Fitting a nanobody to a helical surface of an acyl-CoA thioesterase

A patch of alanines bordered by charged residues poses an awkward chemical problem: a binder must cover a few methyl groups while accommodating the charges and backbone groups around them. The acyl-CoA thioesterase of Tetrasphaera sp. HKS02 presents such a site to a 115-residue nanobody. All structures and outcomes here are computed rather than measured, with effects on binding inferred from models of the complex.

The target sequence is: MRDEYAHWARVATRWNDNDVYGHVNNTVHYAAMDTVINGWMIERGVLDIHGGDSIGLCVESGCRYLAAVEYPDALAVGLRIAKLGTSSVTWEAGLVRDRDDLPVAEGRFVHVFVDRVSRRPRPIDDAMRAAMAELVVGTS

The starting nanobody is: EVQLVESGGGLVQTGDSLRLSCAASGSLSGVRFMAWFRQAPGKQRELVARVNSRDDIAYADFAKVRFTISRDTAKQTVYLQMSSLRPEDTAVYYCAVIRLGKAYWGQGTQVTVSS

The predicted pose of the binder on its target:
């Protein structure tokens, strides 16, 4: 799984992430993926949360769970871009348990970029498109 | 500071081939990949292909059969071999890199494919 994704980030779990059955609640996987997606764009300098003219809204998301994980184990989240459209991006994420790379989940998010004020879709700007080229899946 | 210069564009006929070159000057320290984009009149720039420092390659769907990206690390140059050109390939072709969070673009080279 590590070789299937171009970018990886570590996400700690928290004491209260475990549900009443002793496993990390599925909402934690979504939060981890969302954090890493937006964190990558901020790290690459192409998303300005408070000042940018464009914002990315999640319009679709899904996750397939493969194995349970529990605090205090950390997650590693891998990212790739399956489709880079005019105003939209289809992200794919792979989640592993950080200590041993056990596959935990696979996720998919569709973001549409919109004008901050009007909330209408707008084209992804050239700087963001250039950065996203790093993560676009090759034809293998 | 990085400077990129594209070359090799021109007017050709449907079915012809062209080879584009993008020569980079300055420091490429911290550059993770080099990419080709294109921009047709009235459209936004779209990714054509990229190659990273480990020779991992991605193509846009329209390019993966007819176009080949390659690089010459010693010359700091990336190439785009285009074959079986079609009128819809008419565009300005740009080279791009990201360095230290900033996108760098060349001036572009015009490719015009007549029917």
């Amino acid at each position: 799984m590590r070789d299937e994704y171009a970018h990886w980030a570590r996400v700690a779990t928290r004491w209260n992430d475990n549900d009443v059955y002793g496993h990390v609640n599925n909402t934690v996987h979504y939060a981890a993926m969302d954090t890493v997606i937006n964190g990558w764009m901020i790290e690459r300098g192409v998303l300005d949360i408070h000042g940018g003219d464009s914002i990315g809204l999640c319009v679709e998301s899904g996750c397939r769970y493969l194995a349970a994980v529990e605090y205090p184990d950390a997650l590693a989240v891998g990212l790739r871009i399956a489709k880079l459209g005019t105003s939209s991006v289809t992200w794919e994420a792979g989640l592993v348990r950080d200590r041993d790379d056990l596959p935990v989940a696979e996720g998919r998010f569709v973001h549409v970029f919109v004008d901050r004020v009007s909330r209408r879709p707008r084209p992804i700007d050239d700087a963001m498109r250039a950065a996203m080229a790093e993560l676009v899946v090759g034809t293998s | 500071e990085v400077q990129l210069v594209e070359s090799g564009g021109g007017l050709v006929q449907t079915g012809d081939s062209l080879r584009l070159s993008c020569a980079a000057s300055g420091s490429l320290s911290g550059v993770r990949f080099m990419a080709w984009f294109r921009q047709a009149p009235g459209k936004q720039r779209e990714l054509v292909a990229r190659v990273n420092s480990r020779d991992d390659i991605a193509y846009a769907d329209f390019a993966k059969v007819r176009f080949t990206i390659s690089r010459d690390t010693a010359k700091q140059t990336v190439y785009l071999q285009m074959s079986s050109l079609r009128p819809e390939d008419t565009a300005v072709y740009y080279c791009a890199v990201i360095r230290l969070g900033k996108a760098y673009w060349g001036q572009g080279t015009q490719v015009t494919v007549s029917s």

Numbering is sequential along each chain and follows no antibody scheme. The site comprises a target helix bearing D126, R129, A130, A131, A133 and E134, the following loop through T139, and a neighbouring patch around R44. Nanobody framework residues and all three CDR loops meet the helix. Each trial mutates the parent sequence, meaning the best nanobody so far.

Trial 1 introduces F33P/G101R. In CDR1, F33 rests on target A133 and E134, while G101 in CDR3 grazes target R44 and G45. Following these mutations, the nanobody is predicted to bind far less tightly. No reliable pose emerges, but proline may distort the backbone, and target R44 may repel the added arginine.

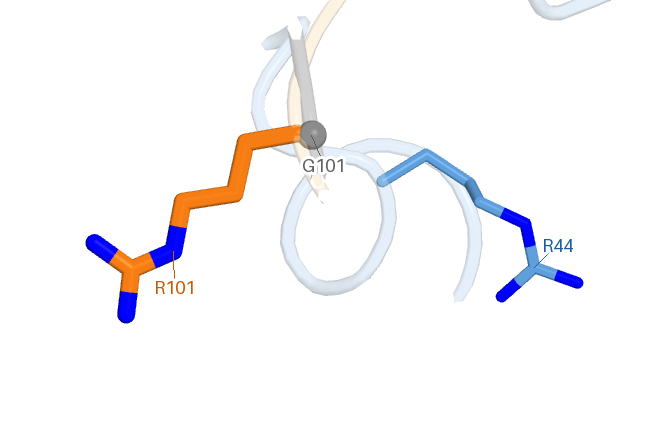
G101R laid onto the parent pose near target R44, with old side chains gray, new ones orange and target residues blue in all close-ups. Only one of the repeated predictions is pictured each time, with dashes for its possible hydrogen bonds; the text goes by what most predictions agree on, which may be fewer bonds.

Trial 2 makes I98P/L100D in CDR3, where I98 covers target A130 and A131 and L100 has no lasting contact. Predicted affinity increases, and this becomes the parent sequence. P98 covers the same alanines, and D100 just reaches target R44. Backbone hydrogen bonds form from binder G101 to target R44 and from binder I57 to target T139. Target E134 gains a backbone bond with binder R50 but loses its salt bridge with binder R32. Proline may steady the loop and aspartate may complement the target arginine, though their contributions cannot be separated.

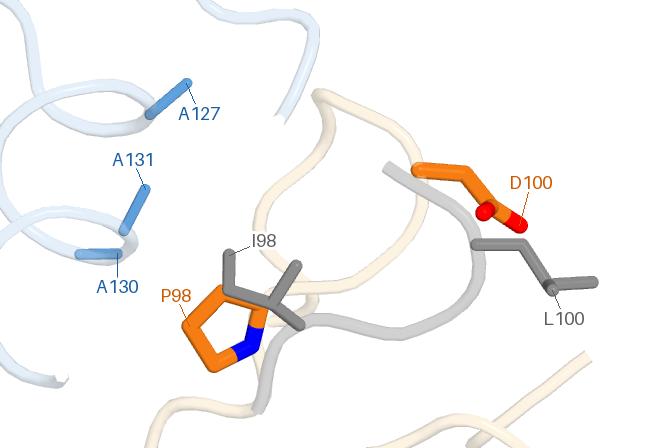
I98P/L100D with target A127, A130 and A131.

Trial 3 tests R32E/F33R in CDR1. R32 lies against target R44 and E134, and F33 now touches target A131, A133 and E134. The modelled form performs far worse than the parent sequence. R33 forms a salt bridge with target E134 but approaches the like charge of target R44, E32 holds no contact, and the binder's I57 bond disappears. A charge pair apparently cannot repay these costs.

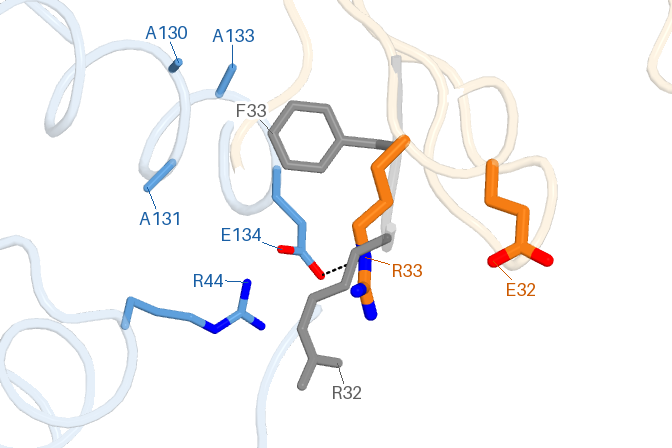
R32E/F33R with target R44, A133 and E134.

Trial 4, F33L/P98D, replaces two residues that together cover target A130, A131, A133 and E134. The variant's predicted engagement fades sharply, leaving its placement uncertain. A carboxylate at binder position 98 would plausibly shed water against the alanines without gaining a partner.

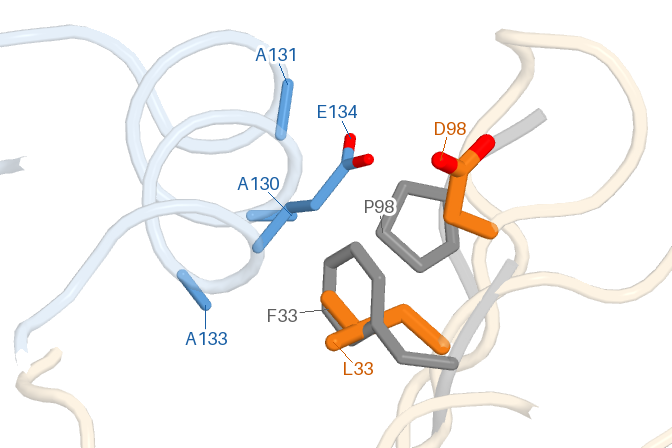
F33L/P98D laid onto the parent pose beside target A130, A131, A133 and E134.

Trial 5, R32K/Y59W, changes the arginine against target R44 and E134 and a CDR2 tyrosine that brushes target T139. This nanobody is expected to bind less tightly. K32 retains only target R44, W59 skims target V137 and G138, and the binder's I57 bond is lost. Positive charge alone may not substitute for arginine, although the bulky tryptophan could equally be responsible.

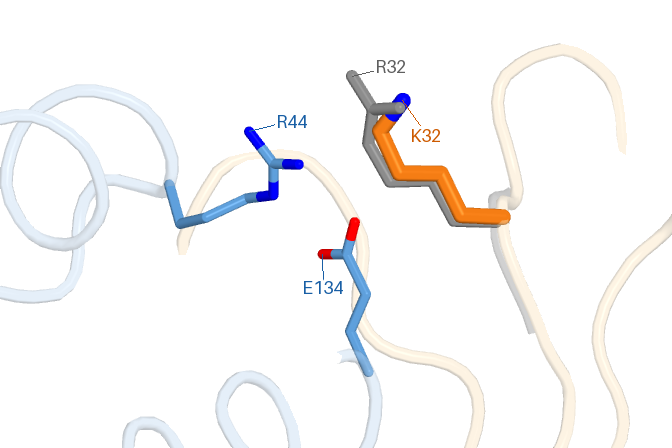
R32K with target R44 and E134.

Trial 6 makes R50M/A58Q in CDR2. R50 hydrogen-bonds to the target backbone at A133, E134 and V136, and A58 sits against target V136. Computed affinity decreases greatly, with no dependable pose. Methionine cannot donate those hydrogen bonds, which is a likely cause, and glutamine may crowd the valine.

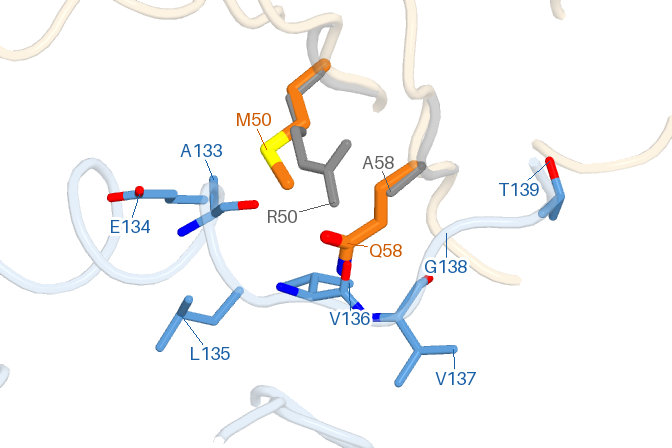
R50M/A58Q laid onto the parent pose along target A133 to T139.

Trial 7, R32E/A58L, alters the arginine touching target R44 and E134 and the alanine on target V136. This form is predicted to perform far worse than the parent sequence. Its position is unresolved, so repulsion by target E134 and crowding by leucine remain conjectures.

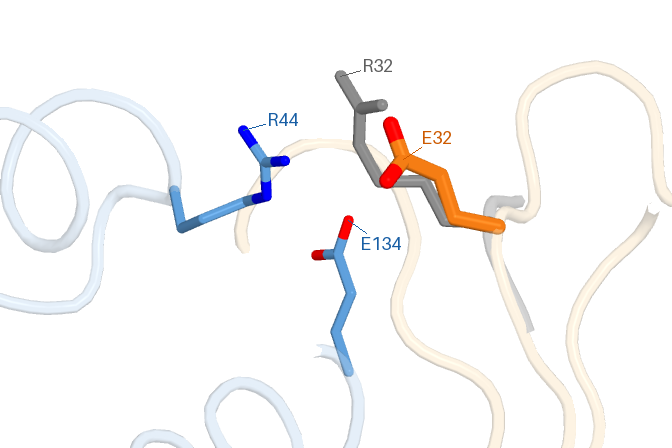
R32E laid onto the parent pose near target R44 and E134.

Trial 8 introduces R50S/I57V. R50 bonds to the target backbone at the end of the helix, and I57 pairs with target T139 through its main chain. Modelled engagement weakens greatly, and no convincing complex results. Valine keeps the same backbone groups, so suspicion falls on serine, which lacks arginine's reach.

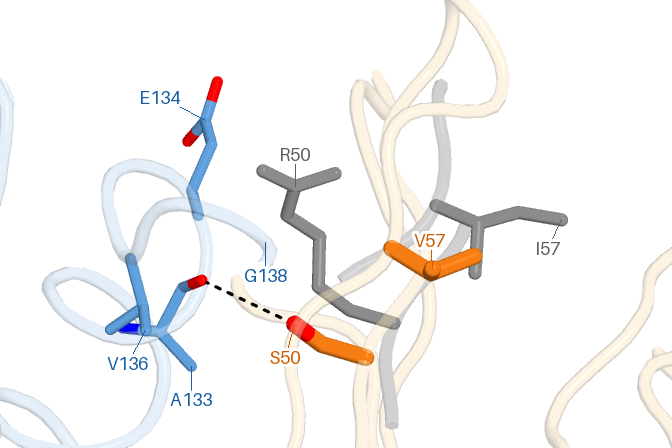
R50S/I57V with target A133, E134, V136 and G138.

Trial 9, F33L/P98F, again changes the pair covering target A130, A131, A133 and E134. The nanobody is predicted to bind much less tightly and cannot be placed reliably. A phenyl ring at binder position 98 may be too large for the space over the alanines.

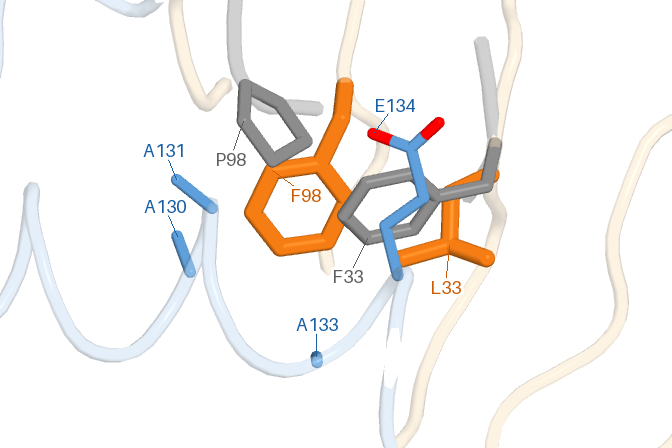
F33L/P98F with target A130, A131, A133 and E134.

Trial 10 tests R32M/P98L, replacing the arginine beside target R44 and E134 and the proline on target A130 and A131. Expected affinity falls steeply. There is no trustworthy pose to explain this, though losing proline may loosen CDR3.

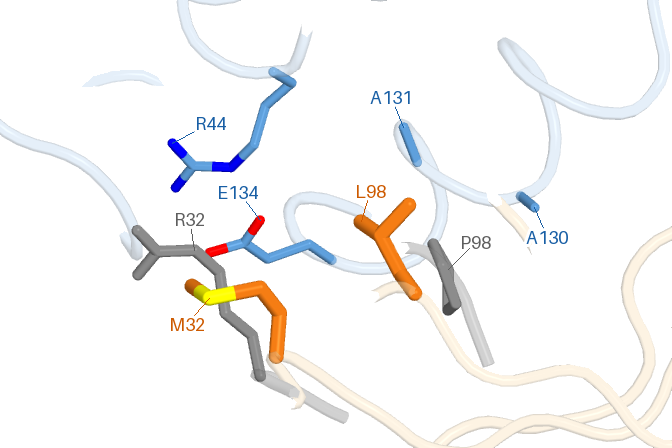
R32M/P98L laid onto the parent pose near target R44, A130, A131 and E134.

In trial 11, A58G/P98L removes the methyl group on target V136 and replaces the proline on target A130 and A131. In the model, this form performs far worse than the parent sequence. L98 touches target R44 and A131, leaving A130, while G58 only skims the target loop and the binder's I57 bond breaks. Both mutations may disturb a close fit.

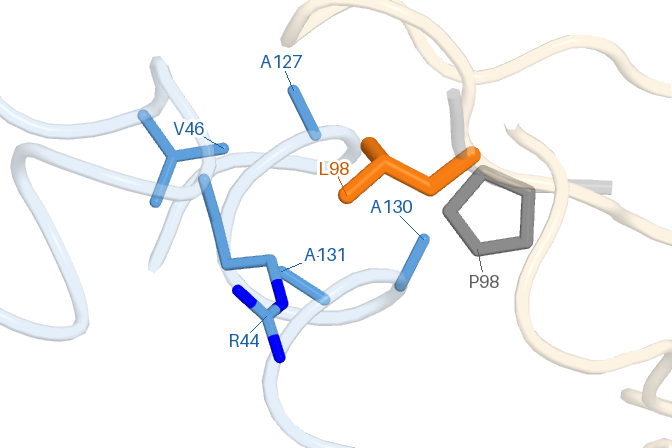
P98L with target R44, A130 and A131.

Trial 12, A58G/G101A, removes the same methyl group and adds one to the glycine bonded to target R44. The variant's computed engagement fades markedly. A101 meets target G45, but the backbone bonds at binder positions 101 and 57 vanish. Binder R32 regains its salt bridge with target E134, which suggests that this pairing is worth less than the lost contacts.

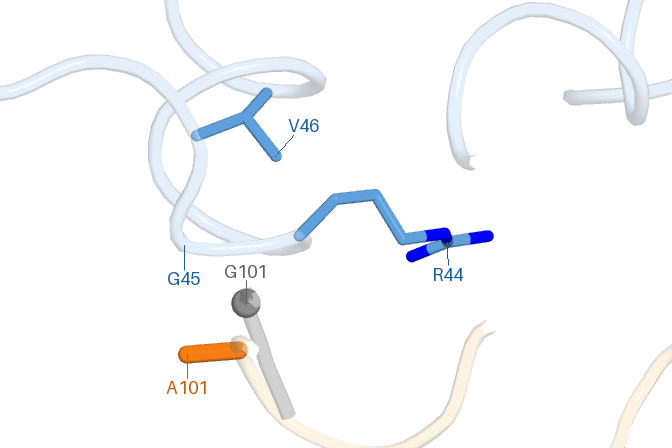
G101A with target R44, G45 and V46.

Trial 13 makes Y59N/A103F. Y59 lightly touches target T139, and A103 in CDR3 grazes target D126, A127 and A130. Following these mutations, much weaker binding is predicted. No pose is credible, but phenylalanine may collide with the helix where alanine just fits.

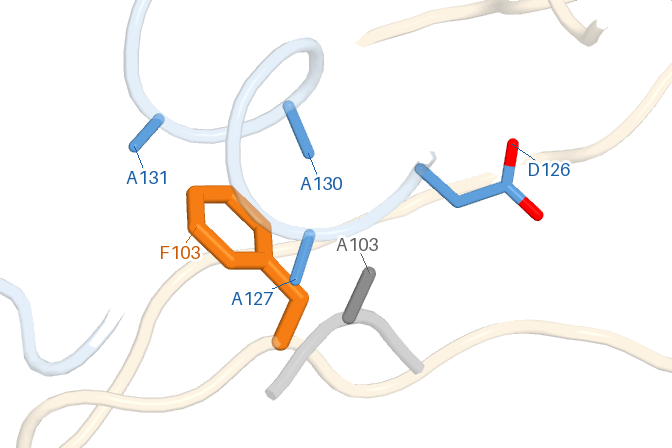
A103F with target D126, A127 and A130.

Trial 14 introduces L28M/F33L in CDR1. L28 has no regular partner, whereas F33 lies on target A131, A133 and E134. Modelled affinity rises, and the variant becomes the parent sequence. M28 stays off the target, L33 keeps target A133 and E134, and binder R32 leaves that glutamate. These contacts do not explain the gain. Leucine seems acceptable at position 33, however, which points to the P98 mutations as the likely problem in trials 4 and 9.

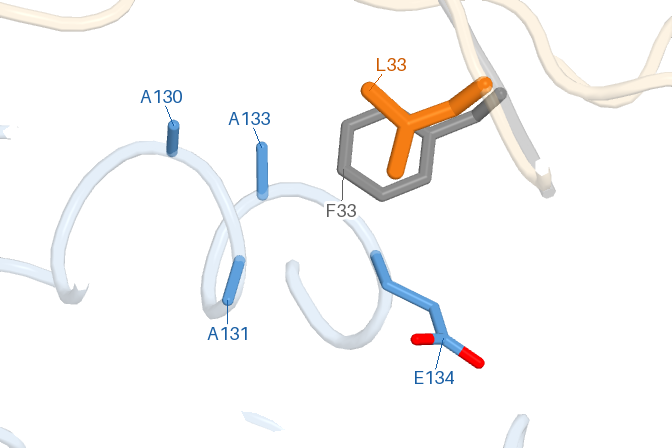
F33L with target A131, A133 and E134.

Trial 15 tests R32Y/A58S. R32 now leans only on target R44, and A58 brushes target V136 to G138. This form is expected to perform far worse than the parent sequence. Y32 contacts target R44 and E134, and S58 hydrogen-bonds to the backbone of target V136, so the new contacts leave the loss unexplained.

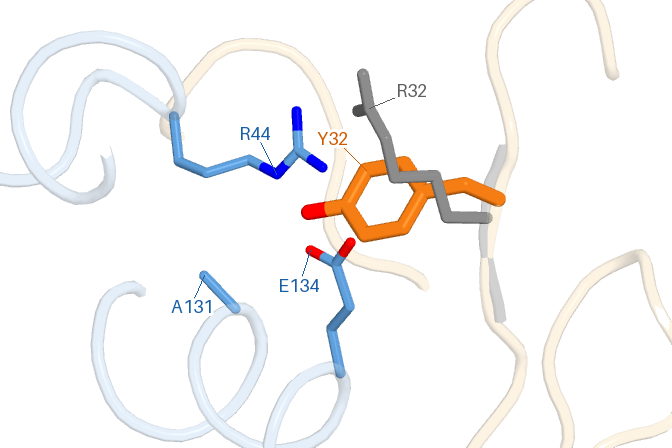
R32Y with target R44, A131 and E134.

Trial 16, R32H/Y59F, changes the arginine on target R44 and a tyrosine now without a stable contact. Predicted engagement drops sharply. H32 makes no persistent contact, and F59 scarcely reaches target T139. Arginine may suit binder position 32 despite the nearby like charge, for reasons the contacts do not reveal.

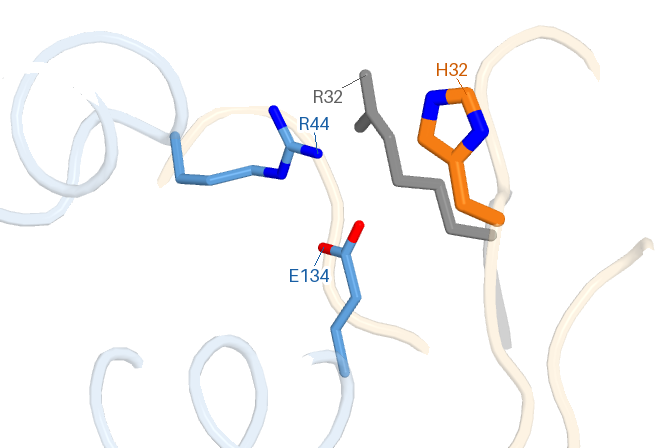
R32H with target R44 and E134.

Trial 17 makes R50Y/G101F. R50 bonds to the target backbone at A133 and V136, and G101 to that of target R44. The nanobody is expected to bind far less tightly, and its pose is undetermined. The rings probably disrupt these close approaches to the backbone.

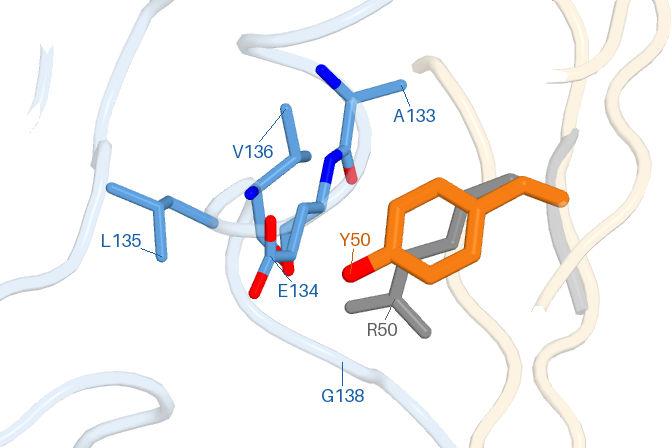
R50Y laid onto the parent pose near target A133, E134 and V136.

Trial 18 introduces N52L/D55G at two CDR2 positions with no consistent target contact. Computed affinity increases, and both mutations are kept. L52 settles against target E134, perhaps covering its methylene groups. G55 makes no lasting contact but may ease the turn of the loop, so neither mutation earns sole credit.

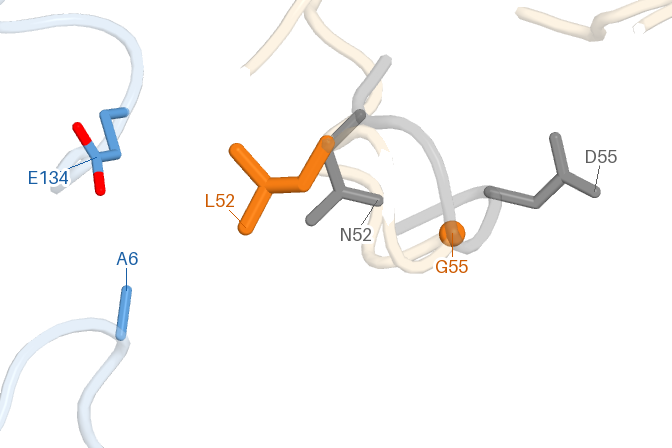
N52L/D55G with target A6 and E134.

The best design overall carries L28M/F33L/N52L/D55G/I98P/L100D. Its interface is modelled with confidence, and it is predicted to bind far better than the starting nanobody.

Its sequence is: EVQLVESGGGLVQTGDSLRLSCAASGSMSGVRLMAWFRQAPGKQRELVARVLSRGDIAYADFAKVRFTISRDTAKQTVYLQMSSLRPEDTAVYYCAVPRDGKAYWGQGTQVTVSS

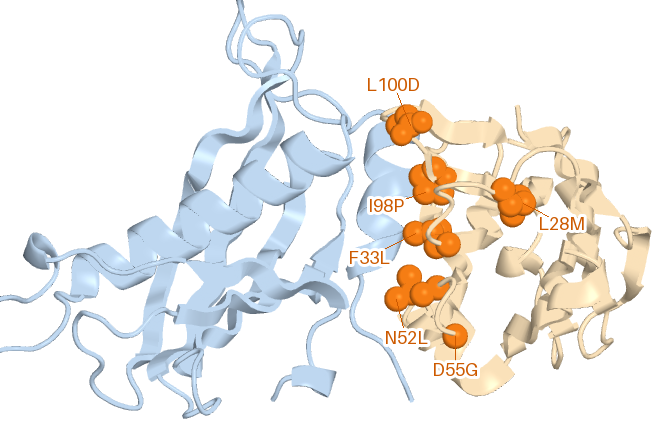
The final complex, with the target pale blue, the binder pale orange and side chains that differ from the start as orange spheres.

The predictions favor moderately sized nonpolar side chains over the target helix: binder P98 on target A130 and A131, L33 on target A133 and E134, and L52 on target E134. They also favor hydrogen bonds to the target backbone, from the side chain of binder R50 and the main chain of I57 and G101, joined in the final model by binder R54 reaching target A6. The untested framework supplies packing through F37, L47 and W105, hydrogen bonds through Q44, and a salt bridge from R45 to target D126.

On the binder, the predictions favor retaining R32 and R50, alanine at 58 and 103, and glycine at 101. They disfavor bulk or negative charge at 98, and proline or arginine at 33, and neither trial that adds a salt bridge to target E134 improves the design. Because every trial pairs two mutations, these preferences for single positions remain inferences.